Researcher: The target is a DUF1735 domain-containing protein from Chitinophaga: MKTISLIFAMLSAGIFFSSCTKTEEVIIPNKTVFVEITPDMWQLASASGTYQVAIDMPELDAYSSESSSVQVDISFNDGASYEALPQVFGGVTYLYSYGEGTLYLDVQSADGTRPVKLTATALVKIVLIASESR

The starting design is an 85-residue minibinder: DKELSKKSEKLLKRFEKLYKKFEKLFKKKGYKSKYISKRQLIQFERVYFAIQNFIGNKRKYSKRRLNRAKKTFKKFKELKKKVLQ

Backbone model:
């Protein structure tokens, strides 16, 4: 009788530990930011030889600017379809770069010799791809 | 928002630090772009446009923050004029 009671108590404790040690993985999706870029926002960047736009990105803090990657896609049809950057298409080079607090878009001729100013409004999709550094 | 205000303060301090770094570097080179690497000129110009964009975002930041940024941007404009003319 006493041995059966002890076994029951140990089984009950095992059930509680199993319930307490069970973890559910929480998947936090990557952050996506959409920005509309109008033709008047491009500035001639004479040092780089491009037309450049600076995009305010508070999501790119000290940690994420160091440990995350950034993917940028561009749409010329209000988000109906997107083109991945960086790209060379139709004689034009589309580049992006980023640091803490800011993402930059740069546009120039395919050979890099002439700045190119986009004349159409673009919708830019910015995805911060979270990562842990080792 | 308090979190946005804290992030904007940090960014303004970073702009001020970057100004001092670029001014010191360019002064060493006599403000002559031919003695300054292309990469350093590109990095300088990127910060210049980042501050300009910060100022253009009037609805996001306080008037006090915007005035501080405008003061720093005026310094960047003068430095850009000396080097990228």
């Amino acid at each position: 009788m006493k041995t059966i009671s002890l076994i029951f108590a140990m089984l009950s404790a095992g059930i509680f530990f199993s319930s307490c040690t069970k973890t559910e993985e929480v998947i936090i999706p990557n952050k996506t930011v959409f920005v509309e870029i109008t033709p008047d926002m491009w500035q001639l960047a004479s040092a780089s030889g491009t037309y450049q736009v600076a995009i305010d990105m508070p999501e790119l803090d000290a940690y994420s600017s160091e440990s995350s990657s950034v993917q940028v896609d561009i749409s010329f049809n209000d988000g109906a379809s997107y083109e991945a950057l960086p790209q060379v298409f139709g004689g034009v080079t589309y580049l992006y770069s980023y640091g803490e607090g800011t993402l930059y878009l740069d546009v120039q001729s395919a050979d890099g010799t002439r700045p190119v100013k986009l004349t159409a409004t673009a919708l830019v999709k910015i995805v911060l791809i979270a990562s842990e550094s080792r | 928002d308090k979190e946005l205000s804290k992030k904007s303060e940090k960014l303004l301090k970073r702009f001020e630090k970057l100004y001092k770094k670029f001014e010191k570097l360019f002064k060493k080179k006599g403000y002559k772009s031919k003695y300054i690497s292309k990469r350093q000129l590109i990095q300088f110009e990127r910060v210049y446009f980042a501050i300009q964009n910060f100022i253009g975002n009037k609805r996001k930041y306080s008037k006090r923050r915007l005035n501080r940024a405008k003061k720093t941007f005026k310094k960047f404009k003068e430095l850009k004029k000396k080097v990228l003319q």

Where do they meet?

Modeller: The binder's second helix lies across target strands carrying Gln43, Ala45, Ala54 and Tyr104, and reaches the loop from Ser46 to Ser48. Its first helix meets the target's Pro58 and Glu100. All structures and effects here come from computation rather than experiment. Each step is compared with the template, the best design so far.

Researcher: The binder's Val47, in the second helix, only grazes the target's Tyr104. What's the verdict on V47R?

Modeller: Neutral. Predicted binding is about the same, so the template stays. Arginine just brushes the target's Glu100 and Tyr104. The pose shifts, with gains and losses that may cancel: the binder's Glu23 gains a hydrogen bond to target Ser46, while its Arg14 loses a salt bridge to Glu100.

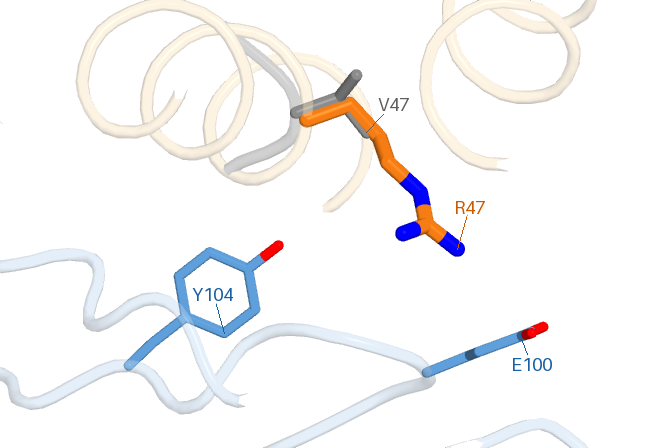
V47R near target Glu100 and Tyr104, with the old side chain gray, the new one orange and target residues blue. Only one of the repeated predictions is pictured each time, with dashes for its possible hydrogen bonds; the description keeps to bonds found in a majority of the models.

Researcher: Further along that helix, the binder's Gln52 lightly touches the target's Gln43. Would a Q52M variant lose grip?

Modeller: Yes, its predicted grip loosens sharply, and no reliable pose emerges. Methionine lacks glutamine's hydrogen-bonding amide, though so faint a contact hardly explains the drop.

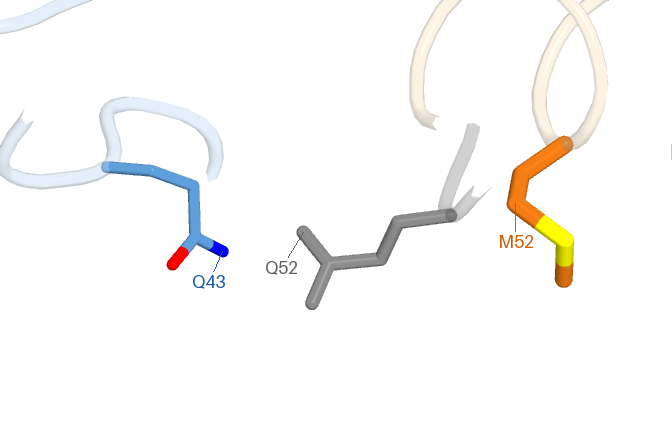
Q52M laid onto the earlier pose, beside target Gln43.

Researcher: The binder's Ser5 and Leu18, in the first helix, and Lys60, in a loop, have no lasting target contact. Gain, loss or no change from S5E, L18K and K60G?

Modeller: A predicted gain, and this becomes the template. The new residues make no lasting contact either, so the interface offers no explanation and no single mutation earns the credit.

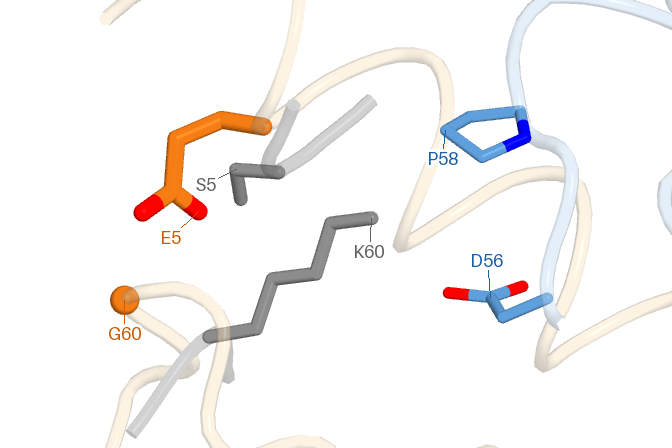
K60G and S5E, with target Asp56 and Pro58.

Researcher: The binder's Leu11 grazes target Asp56, Glu100 and Gly101. Its Glu45 hydrogen-bonds to Ser46 and the Ala47 backbone, and its Phe49 rests on Gln43 and Ala45. Is L11F with E45G and F49W an improvement or a regression?

Modeller: A large predicted regression, without a dependable pose. Glycine removes the hydrogen-bonding side chain and the larger rings may crowd the interface, but their effects can't be separated.

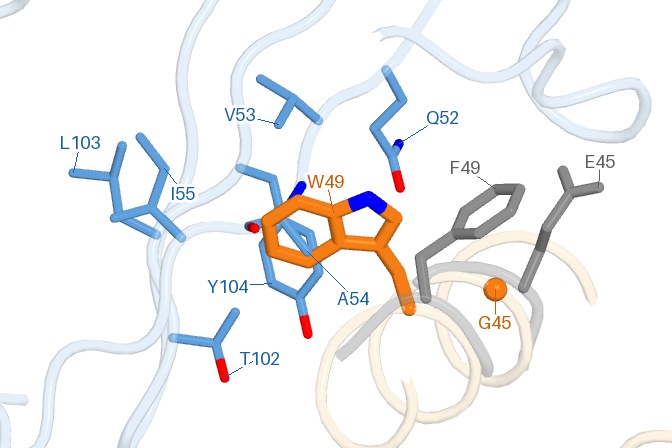
F49W and E45G laid onto the earlier pose, with target Gln52 to Ile55 and Thr102 to Tyr104.

Researcher: In this template, the binder's Gln52 hydrogen-bonds to target Gln43, beside Phe49's contact, while its Phe54 has no steady partner. Do F49W, Q52K and F54I make it stick better?

Modeller: No, predicted binding is much worse, and the pose is uncertain. Changing both residues that meet the target's Gln43 may be costly, though F54I could contribute too.

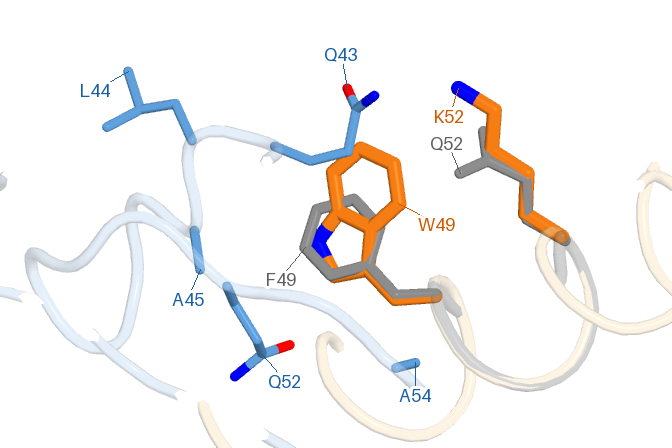
F49W and Q52K, with target Gln43 to Ala45, Gln52 and Ala54.

Researcher: The binder's Lys10, in the first helix, barely reaches the target's Glu100. What's the verdict on K10R?

Modeller: Favourable: predicted binding improves, and the mutation joins the template. Arginine lies against the target's Ala62 and Glu100 and forms a salt bridge with the latter. Its longer reach and broad charged tip probably suit that carboxylate better.

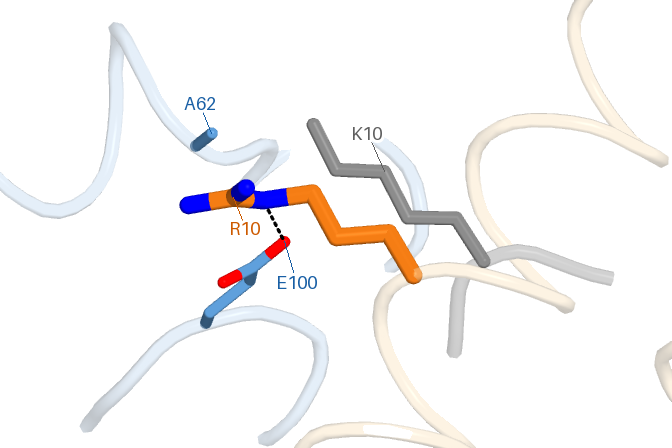
K10R with target Ala62 and Glu100.

Researcher: The binder's Lys38 skims target Ala47, and its Val47 still grazes Tyr104. Would K38R with V47S lose grip?

Modeller: No, the modelled grip stays about the same, and neither is kept. Arg38 hydrogen-bonds to the backbone of target Ala47 and Ser48, while the new serine remains peripheral. The binder's Arg59 loses its contacts with Asp56 and Pro58, perhaps offsetting the gain.

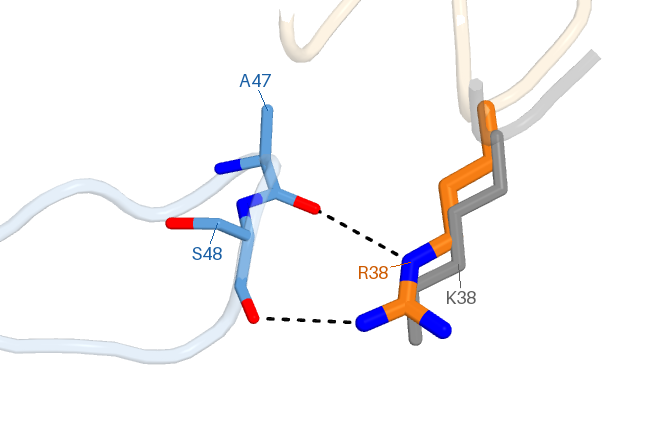
K38R with target Ala47 and Ser48.

Researcher: The binder's Lys7 forms a salt bridge with target Asp61 and a hydrogen bond to the Pro58 backbone. Its Leu41 hardly touches Ala47. Gain, loss or no change from K7Y and L41F?

Modeller: A large predicted loss, with no trustworthy pose. Tyrosine cannot keep the salt bridge, a plausible cause, although the added ring at position 41 may also matter.

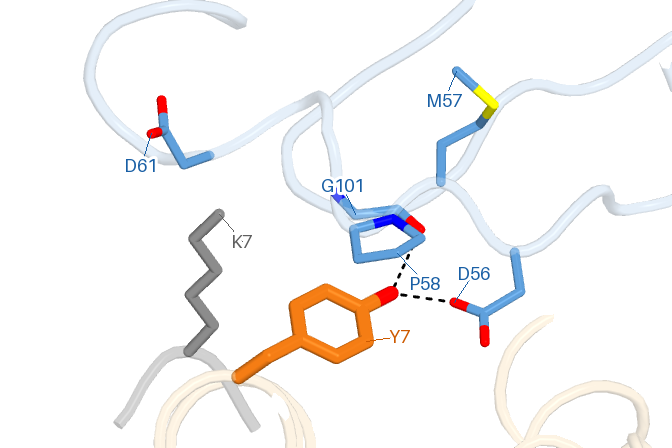
K7Y with target Asp56 to Pro58, Asp61 and Gly101.

Researcher: The binder's Phe49 now covers the target's Gln43, Ala45 and Gln52. Is F49N an improvement or a regression?

Modeller: A predicted regression. Asparagine hydrogen-bonds to the target's Gln52 but gives up the ring's packing. The binder's Arg10 also loses Glu100, and its Ala50 loses Thr102. One polar bond seems a poor trade for nonpolar coverage of these strands.

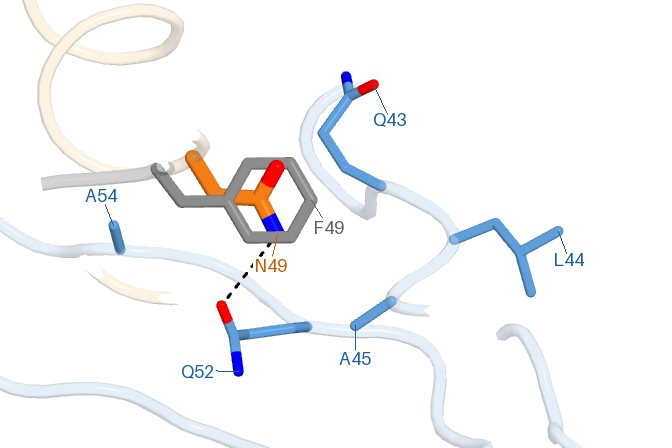
F49N with target Gln43 to Ala45, Gln52 and Ala54.

Researcher: The binder's Glu45 holds the target's Ser46 loop, its Phe49 covers the neighbouring strands, and its loop residue Asn57 sits against Asp56. Do E45Q, F49Y and N57F make it stick better?

Modeller: No, computed binding is far worse, with no convincing pose. Losing glutamate's charge, adding a hydroxyl to the ring or putting phenylalanine beside an aspartate could each be responsible.

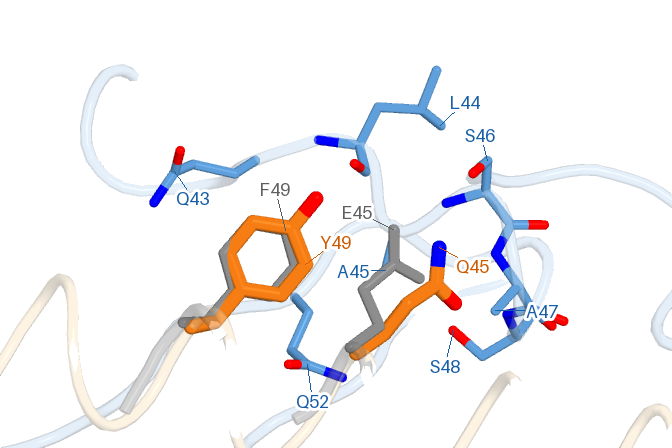
F49Y and E45Q laid onto the earlier pose, with target Gln43 to Ser48 and Gln52.

Researcher: The binder's Gln52 still hydrogen-bonds to the target's Gln43. What's the verdict on Q52R?

Modeller: Unfavourable, with weaker predicted binding. Arginine keeps the hydrogen bond and adds packing against Gln43, so the contacts don't account for the decline. Together with the methionine result, it suggests a preference for glutamine's size and neutral polarity.

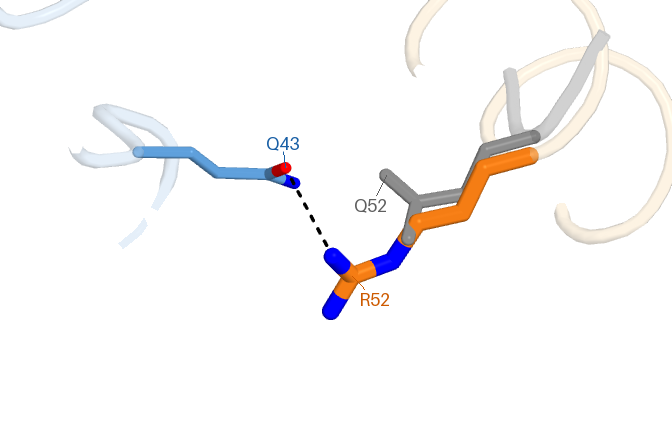
Q52R with target Gln43.

Researcher: The binder's Leu11 sits on target Gly101, its Val47 grazes Tyr104, and its Asn53 rests on Ala54. Would L11Y, V47Y and N53F loosen the grip?

Modeller: Yes, the predicted grip loosens greatly, and the binder has no assured placement. Aromatic rings may be too bulky where it approaches small residues such as glycine and alanine, but no one mutation can be blamed.

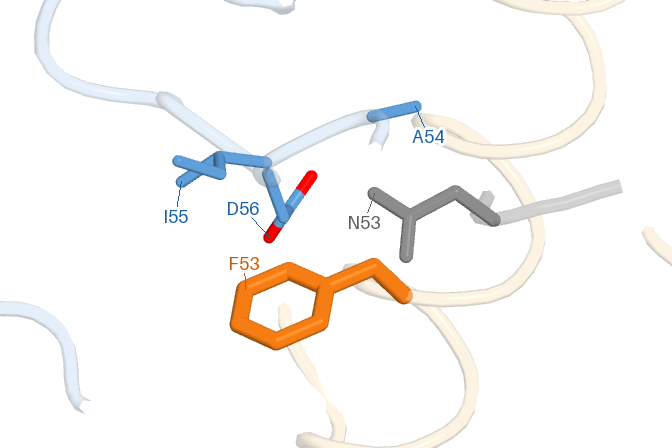
N53F laid onto the earlier pose, with target Ala54 to Asp56.

Researcher: The binder's Leu4 lies against target Pro58, its Glu45 bonds to the Ser46 loop, and its Leu84, near the chain's end, brushes that loop. Gain, loss or no change from L4F, E45D and L84K?

Modeller: A heavy predicted loss, and the pose is unresolved. Aspartate keeps the charge but may be too short to reach the loop's backbone. The other mutations leave that inference uncertain.

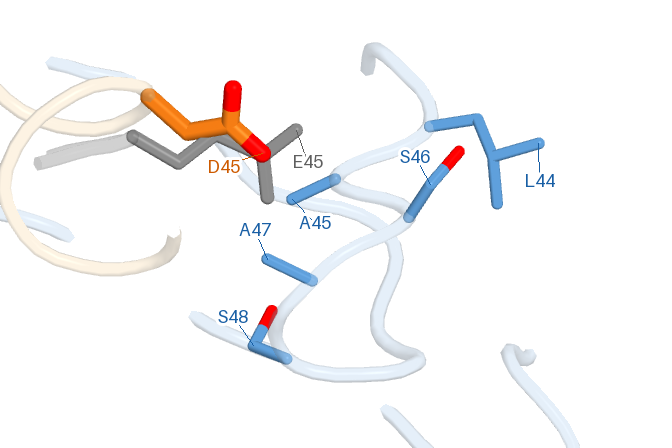
E45D with target Leu44 to Ser48.

Researcher: The binder's Arg46 hydrogen-bonds to target Ser97, lies against Tyr104 and bonds to it through its own backbone. With Leu4 on Pro58 and Val47 grazing Tyr104, is L4K with R46P and V47I an improvement or a regression?

Modeller: A severe predicted regression, lacking a credible pose. Proline removes arginine's side-chain contacts and may distort the second helix, though it isn't tested alone.

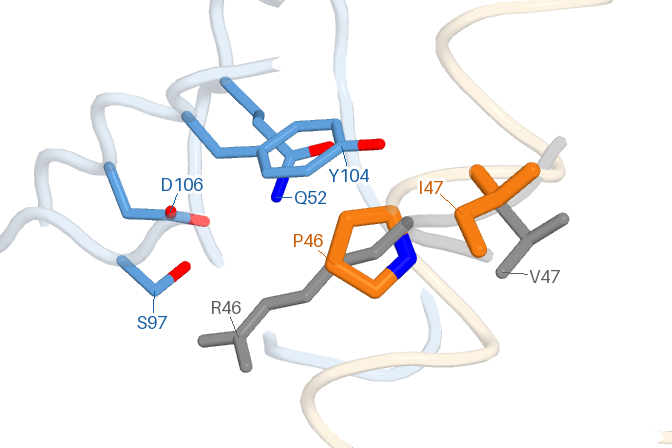
R46P and V47I, with target Gln52, Ser97, Tyr104 and Asp106.

Researcher: The binder's Arg10 and Arg14 both form salt bridges with target Glu100, and its Phe49 covers Gln43, Ala45 and Gln52. Do R10L, R14P and F49L make it stick better?

Modeller: No, predicted binding stays roughly where it was, so the template stands. Leu10 meets the target's Pro58, Pro14 touches Glu100, and Leu49 keeps Ala45. The binder's Arg46 and Lys7 lose hydrogen bonds, but its Lys17 takes over bridging Glu100 and its Leu11 gains packing on Asp56 and Pro58. Those replacements may compensate.

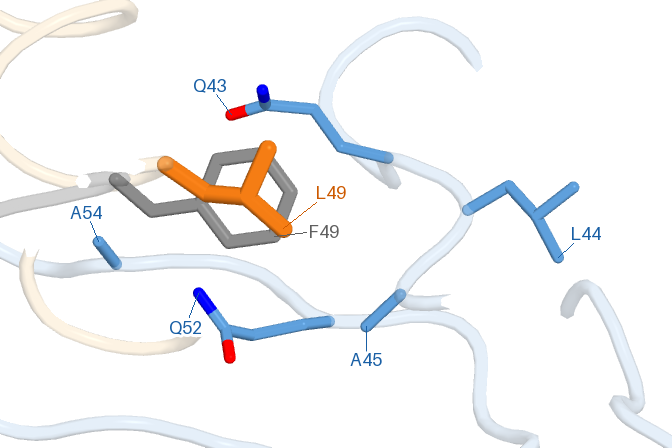
F49L with target Gln43 to Ala45, Gln52 and Ala54.

Researcher: In the second helix, the binder's Leu41 barely meets target Ala47, and its Asn53 rests on Ala54. What's the verdict on L41K with N53S?

Modeller: Favourable: predicted binding improves, and both enter the template. Lys41 remains marginal. Ser53 keeps the packing and hydrogen-bonds to the backbone of target Ala54 and Asp56, so a small hydroxyl seems to fit there. The binder's Arg59 switches its salt bridge from Asp56 to Glu59, and both it and Tyr61 gain hydrogen bonds to Asp56. Neither mutation's share is isolated.

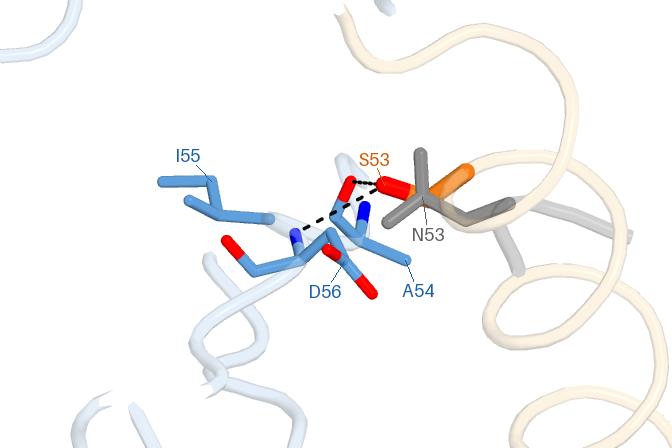
N53S with target Ala54 to Asp56.

Researcher: Which design is best overall?

Modeller: The one carrying S5E, K10R, L18K, L41K, N53S and K60G, predicted to bind far better than the start, with a confidently modelled interface: DKELEKKSERLLKRFEKKYKKFEKLFKKKGYKSKYISKRQKIQFERVYFAIQSFIGNKRGYSKRRLNRAKKTFKKFKELKKKVLQ

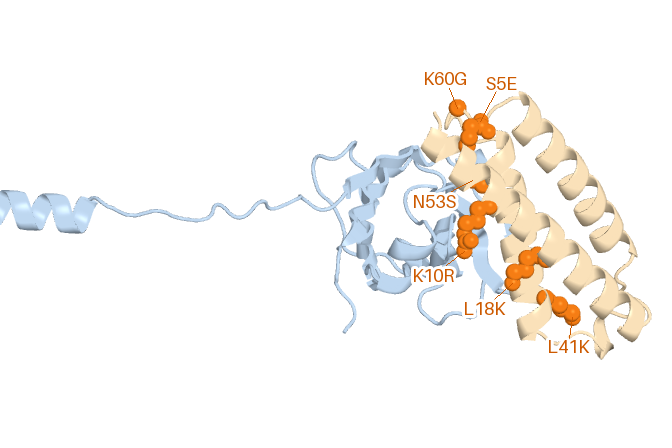
The final complex, target pale blue and binder pale orange, with side chains that differ from the start as orange spheres.

Researcher: What does this target want from a binder?

Modeller: The predictions favour positive charges facing its acidic loops: the binder's Lys7 at Asp61, Arg59 at Glu59, and Arg10 and Arg14 at Glu100, although Lys17 may stand in there. Along the second helix, they favour Glu45 for the target's Ser46 loop and Arg46 for Ser97 and Tyr104. They also favour a nonpolar residue at 49, phenylalanine or possibly leucine, glutamine at 52, and a small hydrogen-bonding serine at 53.

They argue against asparagine at binder position 49 and methionine or arginine at 52. On evidence from combined mutations only, they also discourage replacing Glu45, putting proline at 46, or adding aromatic bulk at 7, 11, 49 or 53.